# A helical minibinder for a Desulfonatronum anti-sigma factor

A methionine lies at the centre of the chosen site on the Desulfonatronum anti-sigma regulatory factor, a Ser/Thr protein kinase. Leucines flank it, with glutamates, lysines and an acidic loop nearby. A 68-residue minibinder meets this surface with two helices.

Target sequence: MRQNNPPGFDRLSLPAEYSSLDTFQEFVQERAESAGLPPSAYLKIVMVQEEVLLNIFKNAYPPERQGLVELACGQQEDGQGFLVRYTDQGRPFDPLSAPPPDVTLDIDDREEGGLGILLMKKMSRSQHYQREGDSNILELVFDP

Starting binder: MNEEEREFLRERYERLLQKFEEFIDILKRINDDDDAEEFKEIHHEIKEEFDDFEEEYRRERRRERRRR

The two are predicted to dock like this:
């Protein structure tokens, strides 16, 4: 059974590179404010998103390959919170966990994930990662 | 981690800590003291992580100088 995209949510796709960051930040903040989230909530979203996007920009695609990141966000029904979903078609990469010890893995990737993991867990209500086909999908939910 | 990667990570820590200070000020200004305190607690935790990062960086540079 496939998970459908959230109905009624706005989406933005941009290149997975640093120059896209400000546009993604404006996009999510405007939607969070329009959904009625208070400053404490949308400030958390903007702060967490910066670290998440920087990790995706660095890790999802090799330097010679232009890839995209899709951001989808919106207020969920029945008090389920504000959803932010990131989708890319890069190499498998779970920002919420380190892989098991493996001498072939680059330790620098694990160190850079630390700030993102800290912020996601401290500032969002829930975090869910899945690999679906060729896509990495990360979903975060924030309380108002 | 090479020196360029360490400097990049240091800048991310510094930027993040500065943003927390700004957001705490905003929340205090709008009289949201409970949320400002929540941000202060997280800010302290990140600052401790940054202090540990800085101390490890200084130790590594001292070892490199002694080997020369």
């Amino acid at each position: 059974m496939r998970q459908n995209n959230p109905p009624g949510f706005d989406r933005l796709s941009l290149p997975a590179e640093y120059s896209s960051l400000d546009t993604f930040q404006e996009f999510v903040q405007e939607r969070a404010e329009s959904a009625g989230l208070p400053p404490s909530a949308y400030l958390k979203i903007v702060m967490v998103q910066e670290e998440v996007l920087l990790n995706i920009f660095k890790n999802a695609y090799p330097p010679e390959r232009q890839g995209l990141v899709e951001l989808a966000c919106g207020q969920q029904e029945d008090g389920q919170g504000f959803l932010v979903r990131y989708t890319d078609q890069g190499r498998p990469f779970d920002p919420l966990s380190a892989p098991p010890p493996d001498v072939t893995l680059d330790i620098d990737d694990r160190e850079e994930g630390g700030l993102g993991i800290l912020l996601m867990k401290k500032m969002s209500r829930s975090q869910h990662y899945q690999r679906e086909g060729d896509s990495n999908i990360l979903e975060l939910v924030f309380d108002p | 981690m090479n020196e360029e990667e360490r400097e990049f990570l240091r800048e991310r820590y510094e930027r993040l800590l500065q943003k927390f200070e700004e957001f705490i000020d905003i929340l205090k200004r709008i009289n949201d003291d409970d949320d400002a305190e929540e941000f202060k607690e997280i800010h302290h935790e990140i600052k401790e992580e940054f202090d540990d990062f800085e101390e490890e960086y200084r130790r590594e540079r001292r070892r490199e100088r002694r080997r020369r």

All structures and binding effects here are computational estimates that await testing in the laboratory. Each mutant is built from the running best and compared with it, and every change is in the binder.

## The methionine patch and its rim

The first mutant, R12L with L27M, is a far poorer predicted binder. In the starting design, Arg12 on helix 1 forms a salt bridge with target Glu51, hydrogen-bonds to Asn55 and rests against Leu54, while binder Leu27 touches target Ser40. Leucine cannot replace the polar bonds, a plausible cause, but the mutant has no reliable pose to inspect.

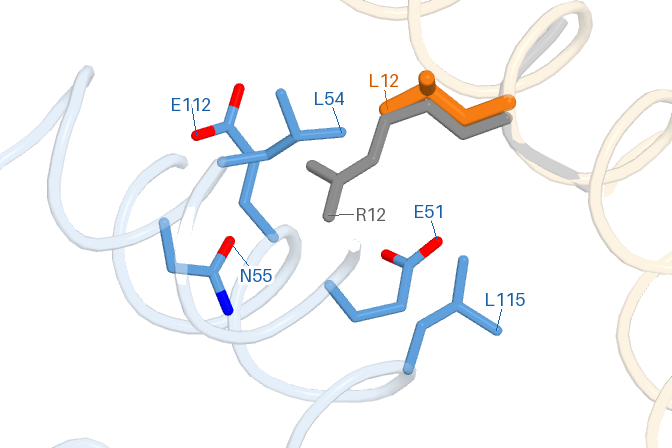
R12L, laid onto the earlier pose near target Glu51, Leu54 and Asn55, with the old side chain gray, the new one orange and target residues blue. These views use one predicted model apiece and draw its polar contacts as dashes; some don't hold up in repeat predictions, and the text doesn't count them.

With E5Q and F20L, predicted binding is essentially unchanged. Phe20 on helix 1 spans target Met47, Leu119 and Met123, whereas leucine keeps only Met47. Gln5 grazes target Asp108. New contacts, including a salt bridge from binder Arg12 to target Glu112, may compensate. Neither change is kept.

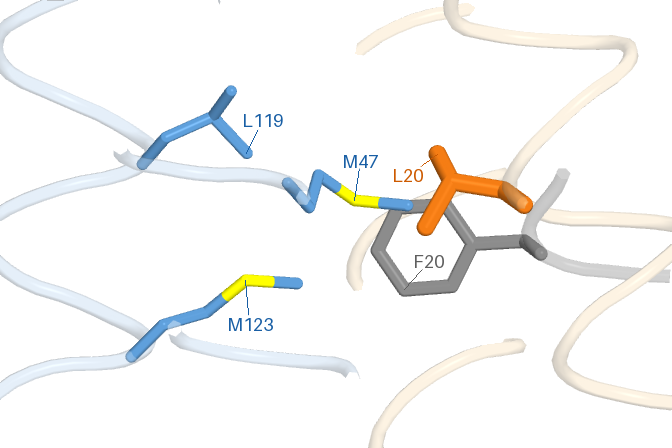
F20L beside target Met47, Leu119 and Met123.

Combining F39Y and I46M on helix 2 is expected to reduce affinity sharply. Binder Phe39 normally lies against target Leu43, Lys44 and Met123, and binder Ile46 against Leu118. An added hydroxyl or a longer chain could disturb this hydrophobic fit, but no dependable pose emerges to distinguish them.

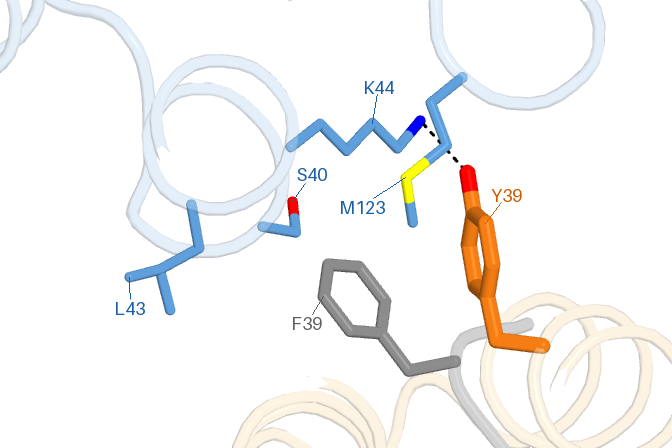
F39Y near target Ser40, Leu43, Lys44 and Met123.

E5I with F20D also gives a much poorer predicted binder, and its placement is uncertain. Binder Glu5 has no stable contact to lose. The likelier cause is aspartate at position 20, since burying a charge against target Met47, Leu119 and Met123 is costly.

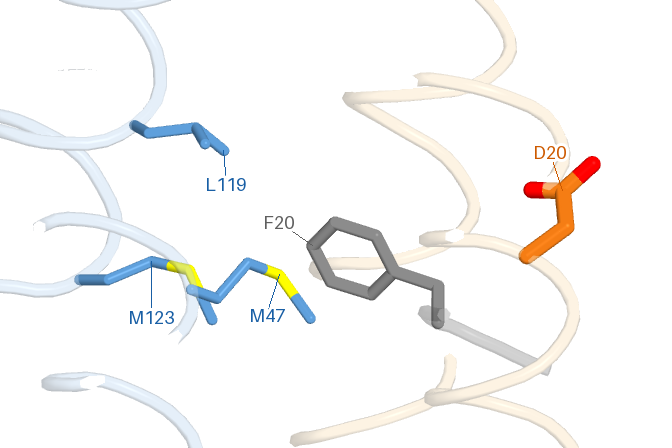
F20D, laid onto the earlier pose near target Met47, Leu119 and Met123.

L16I with R68Q is expected to enhance affinity, and both changes enter the running best. On helix 1, Ile16 retains target Met47 and exchanges Leu119 for Glu51, while binder Lys19 gains contact with Met47 and Phe23 with Val46. Terminal residue 68 stays clear of the target, so the branched isoleucine may be adjusting the packing, although it is not tested alone.

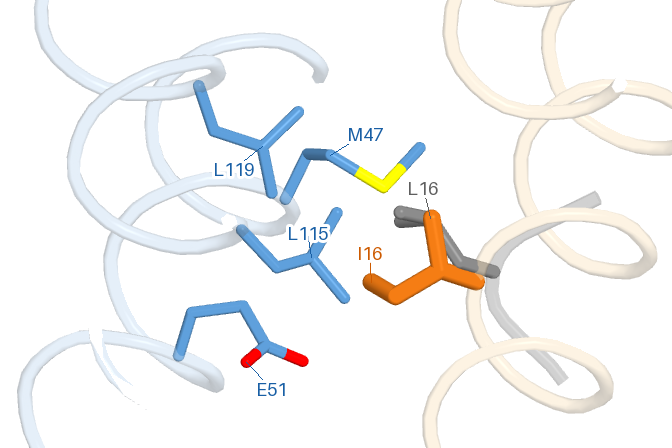
L16I among target Met47, Glu51, Leu115 and Leu119.

## The acidic loop and neighbouring helices

For L9M with E56Q, predicted binding stays about level. Met9 makes fuller contact with target Glu112, but binder Arg12 loses its salt bridge to that residue. On helix 2, Gln56 preserves contact with target Ile107 and removes a negative charge near Asp106. This apparent relief brings no net gain, and the pair is set aside.

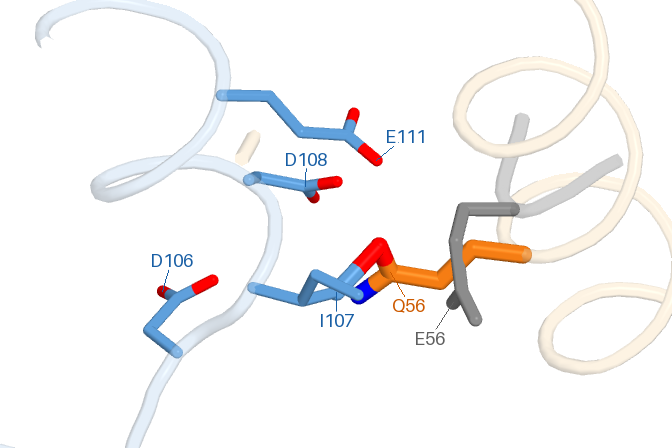
E56Q beside target Asp106, Ile107 and Asp108.

When E56Q is paired with F23N, predicted binding is improved. Gln56 now hydrogen-bonds to target Arg110 and the backbone of Ile107, a suitable role for a neutral amide beside an acidic loop. On helix 1, Asn23 keeps target Leu43 but gives up Val46 and Met47, while binder Ile16 regains Leu119. The smaller residue may let the helices settle differently, though neither change can take sole credit. Both are carried forward.

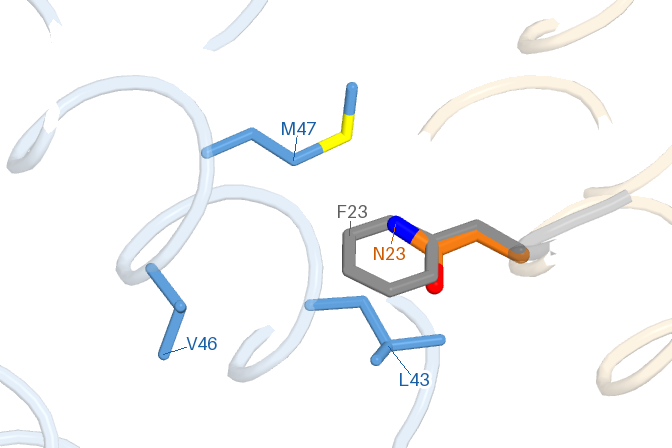
F23N near target Leu43, Val46 and Met47.

R6K with Q56Y is expected to reduce affinity greatly. The binder adopts another pose, in which Lys6 on helix 1 retains arginine's salt bridge to target Asp108 and also touches Ile107. Tyr56 loses the glutamine's hydrogen bonds to the loop. That loss could contribute, but this pair cannot establish it.

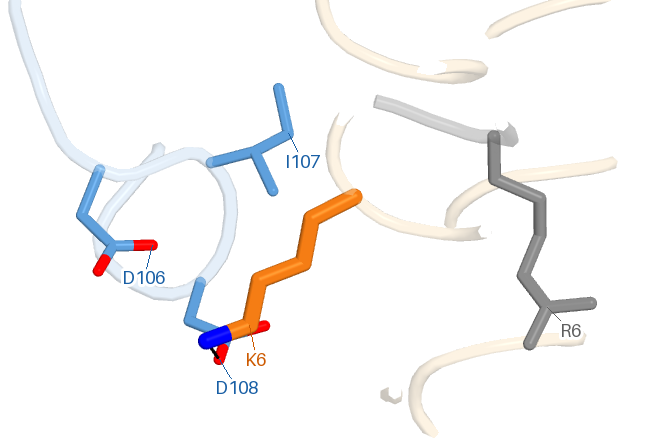
R6K near target Asp106, Ile107 and Asp108, with the old binder laid onto the new pose.

## The charged and polar borders

The mutant carrying R12F and E45A is a far poorer predicted binder. In the running best, Arg12 forms salt bridges with target Glu50 and Glu51; phenylalanine merely lies against Glu51 and Leu115. On helix 2, Ala45 gives up the salt bridge to target Lys122 and only brushes Leu118. Charge pairing thus disappears on both sides of the hydrophobic patch, which may explain the drop.

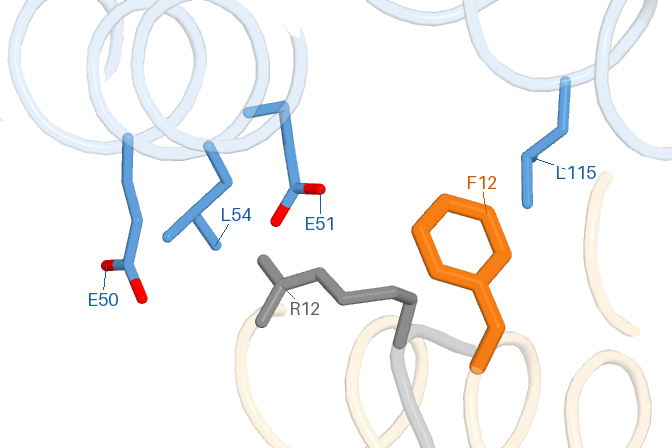
R12F among target Glu50, Glu51, Leu54 and Leu115.

Under D35Y and E45L, predicted binding is again strongly reduced. Asp35, early in helix 2, hydrogen-bonds to target Ser40, whereas tyrosine touches the serine without that bond. Leu45 scarcely reaches target Lys122 and cannot pair with its charge. Either lost polar interaction could be responsible.

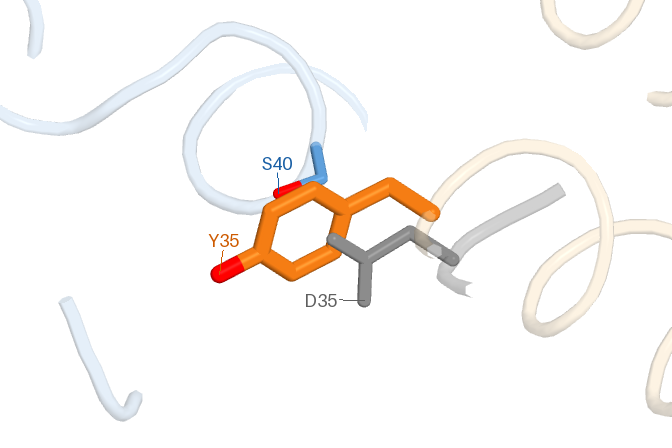
D35Y beside target Ser40.

F8R and K19G, both on helix 1, are expected to leave affinity much as it is. Position 8 loses only a marginal contact with target Glu112. Gly19 forfeits the salt bridge to target Glu50, but binder Arg15 gains one with Glu51, perhaps offsetting it. The changes are not retained.

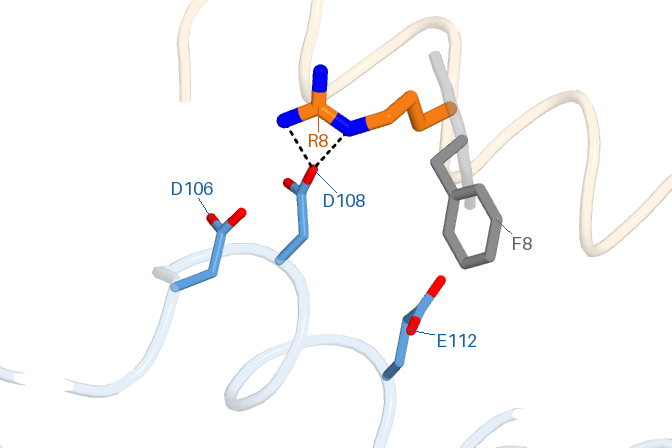
F8R near target Asp106, Asp108 and Glu112.

R12K with F20Y yields a much poorer predicted binder. In a different pose, Lys12 has no lasting target contact, despite its positive charge. Tyr20 leaves target Met47, Leu119 and Met123 for Leu115, hydrogen-bonding to its backbone. Arginine's broad guanidinium group may suit the paired glutamates better than lysine does, or the tyrosine hydroxyl may fit the hydrophobic patch badly.

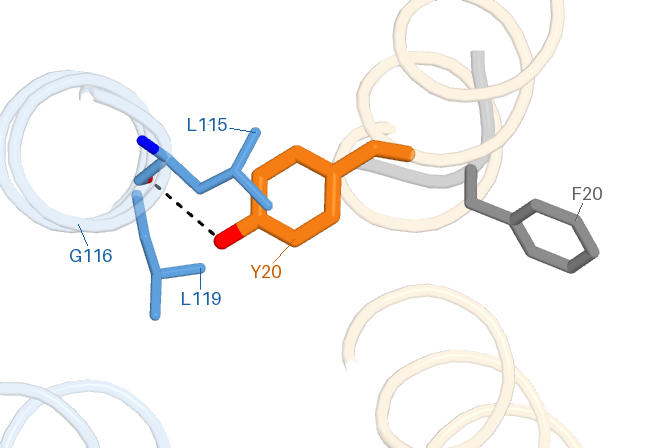
F20Y near target Leu115, Gly116 and Leu119, with the old binder laid onto the new pose.

## The face of helix 2

Predicted binding is effectively unchanged by M1Y and I46V. Tyr1 drops the methionine's faint contacts with target Asp108 and Arg110. Val46 keeps target Leu118 and adds Leu115, suggesting that a smaller branched side chain serves this surface adequately. The running best stands.

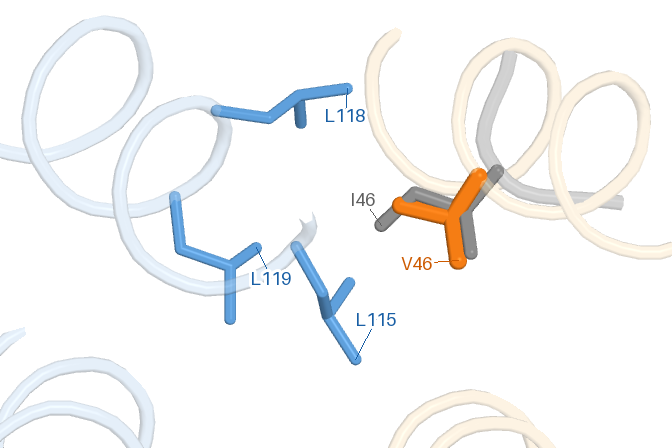
I46V beside target Leu115, Leu118 and Leu119.

I26L with E45L makes little difference to predicted binding and is not adopted. Leu26 on helix 1 loosens contact with target Leu43, and Leu45 again loses the Lys122 salt bridge. That bridge therefore appears dispensable, pointing to D35Y, and less directly R12F, as the likelier causes of the earlier losses.

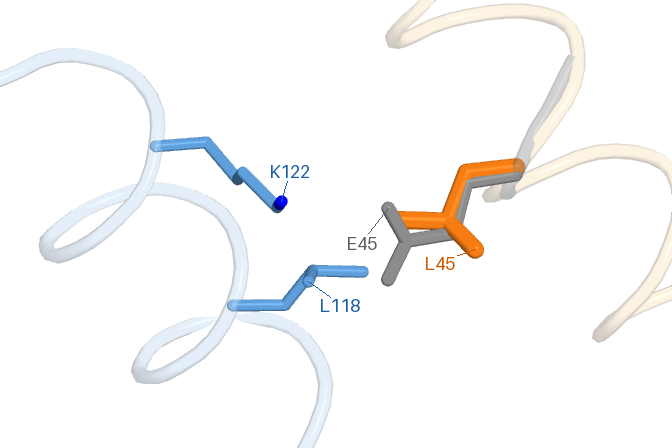
E45L near target Leu118 and Lys122.

D32E with Q56Y is neither a better nor a poorer predicted binder, and is also set aside. Glu32, in the binder's connecting loop, loses a slight contact with target Ser40. Tyr56 again abandons the hydrogen bonds to Ile107 and Arg110, so their loss seems insufficient to explain the result with R6K. Suspicion shifts to R6K or that combination, although Lys6's contacts offer no explanation.

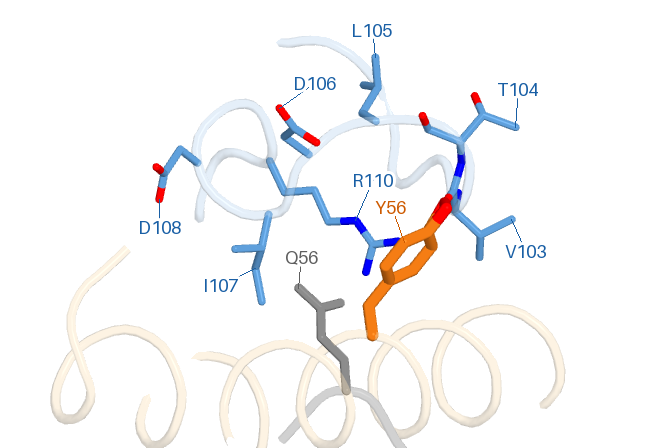
Q56Y beside the target loop from Val103 to Arg110.

With I26M and E45F, expected affinity holds roughly steady. Met26 maintains contact with target Leu43, while Phe45 trades the Lys122 salt bridge for hydrophobic contact with Leu118. Both positions appear tolerant, and neither change is kept.

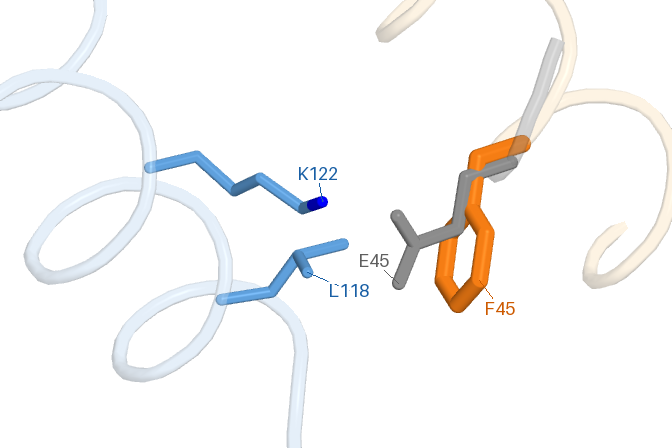
E45F near target Leu118 and Lys122.

F20L with D52I produces a better predicted binder and becomes the running best. Leu20 again keeps only target Met47. Asp52 only skims target Arg110, whereas isoleucine lies against Val103, giving the loop a hydrophobic partner. Since F20L earlier accompanied no gain, D52I is the likelier contributor, though the background and partner change differ.

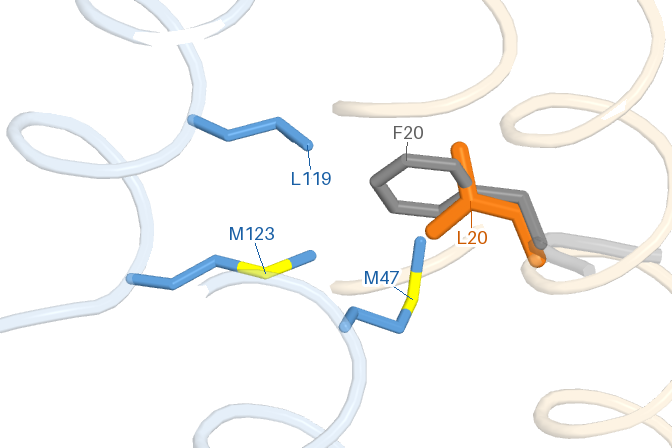
F20L near target Met47, Leu119 and Met123.

## What the target asks of a binder

The best design overall carries L16I, F20L, F23N, D52I, E56Q and R68Q. It is a far better predicted binder than the start, with a confidently modelled interface.

Final binder: MNEEEREFLRERYERILQKLEENIDILKRINDDDDAEEFKEIHHEIKEEFDIFEEQYRRERRRERRRQ

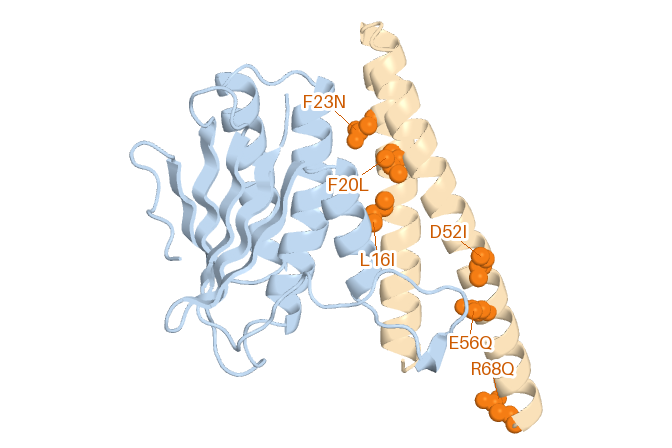
The final complex, with the target pale blue, the binder pale orange and side chains that differ from the start as orange spheres.

The predictions favor a hydrophobic centre over target Leu43, Met47, Leu115, Leu118, Leu119 and Met123. The binder supplies isoleucine at 16, leucine or phenylalanine at 20, phenylalanine at 39, isoleucine at 42, and isoleucine or valine at 46. Position 23 accepts a small amide.

At the borders, they favor binder Arg12 against target Glu50 and Glu51, and binder Asp35 against target Ser40. Along the target loop, the preferred design places Ile52 against Val103 and offers Gln56 to the backbone and Arg110, although tyrosine is tolerated at 56. Binder positions 19, 26 and 45 appear more permissive.

The predictions argue against replacing Arg12, even with lysine, and against aspartate or tyrosine at 20. D35Y, R6K and the F39Y and I46M pair also warrant caution. Because every change is tested with a partner, these preferences remain inferences.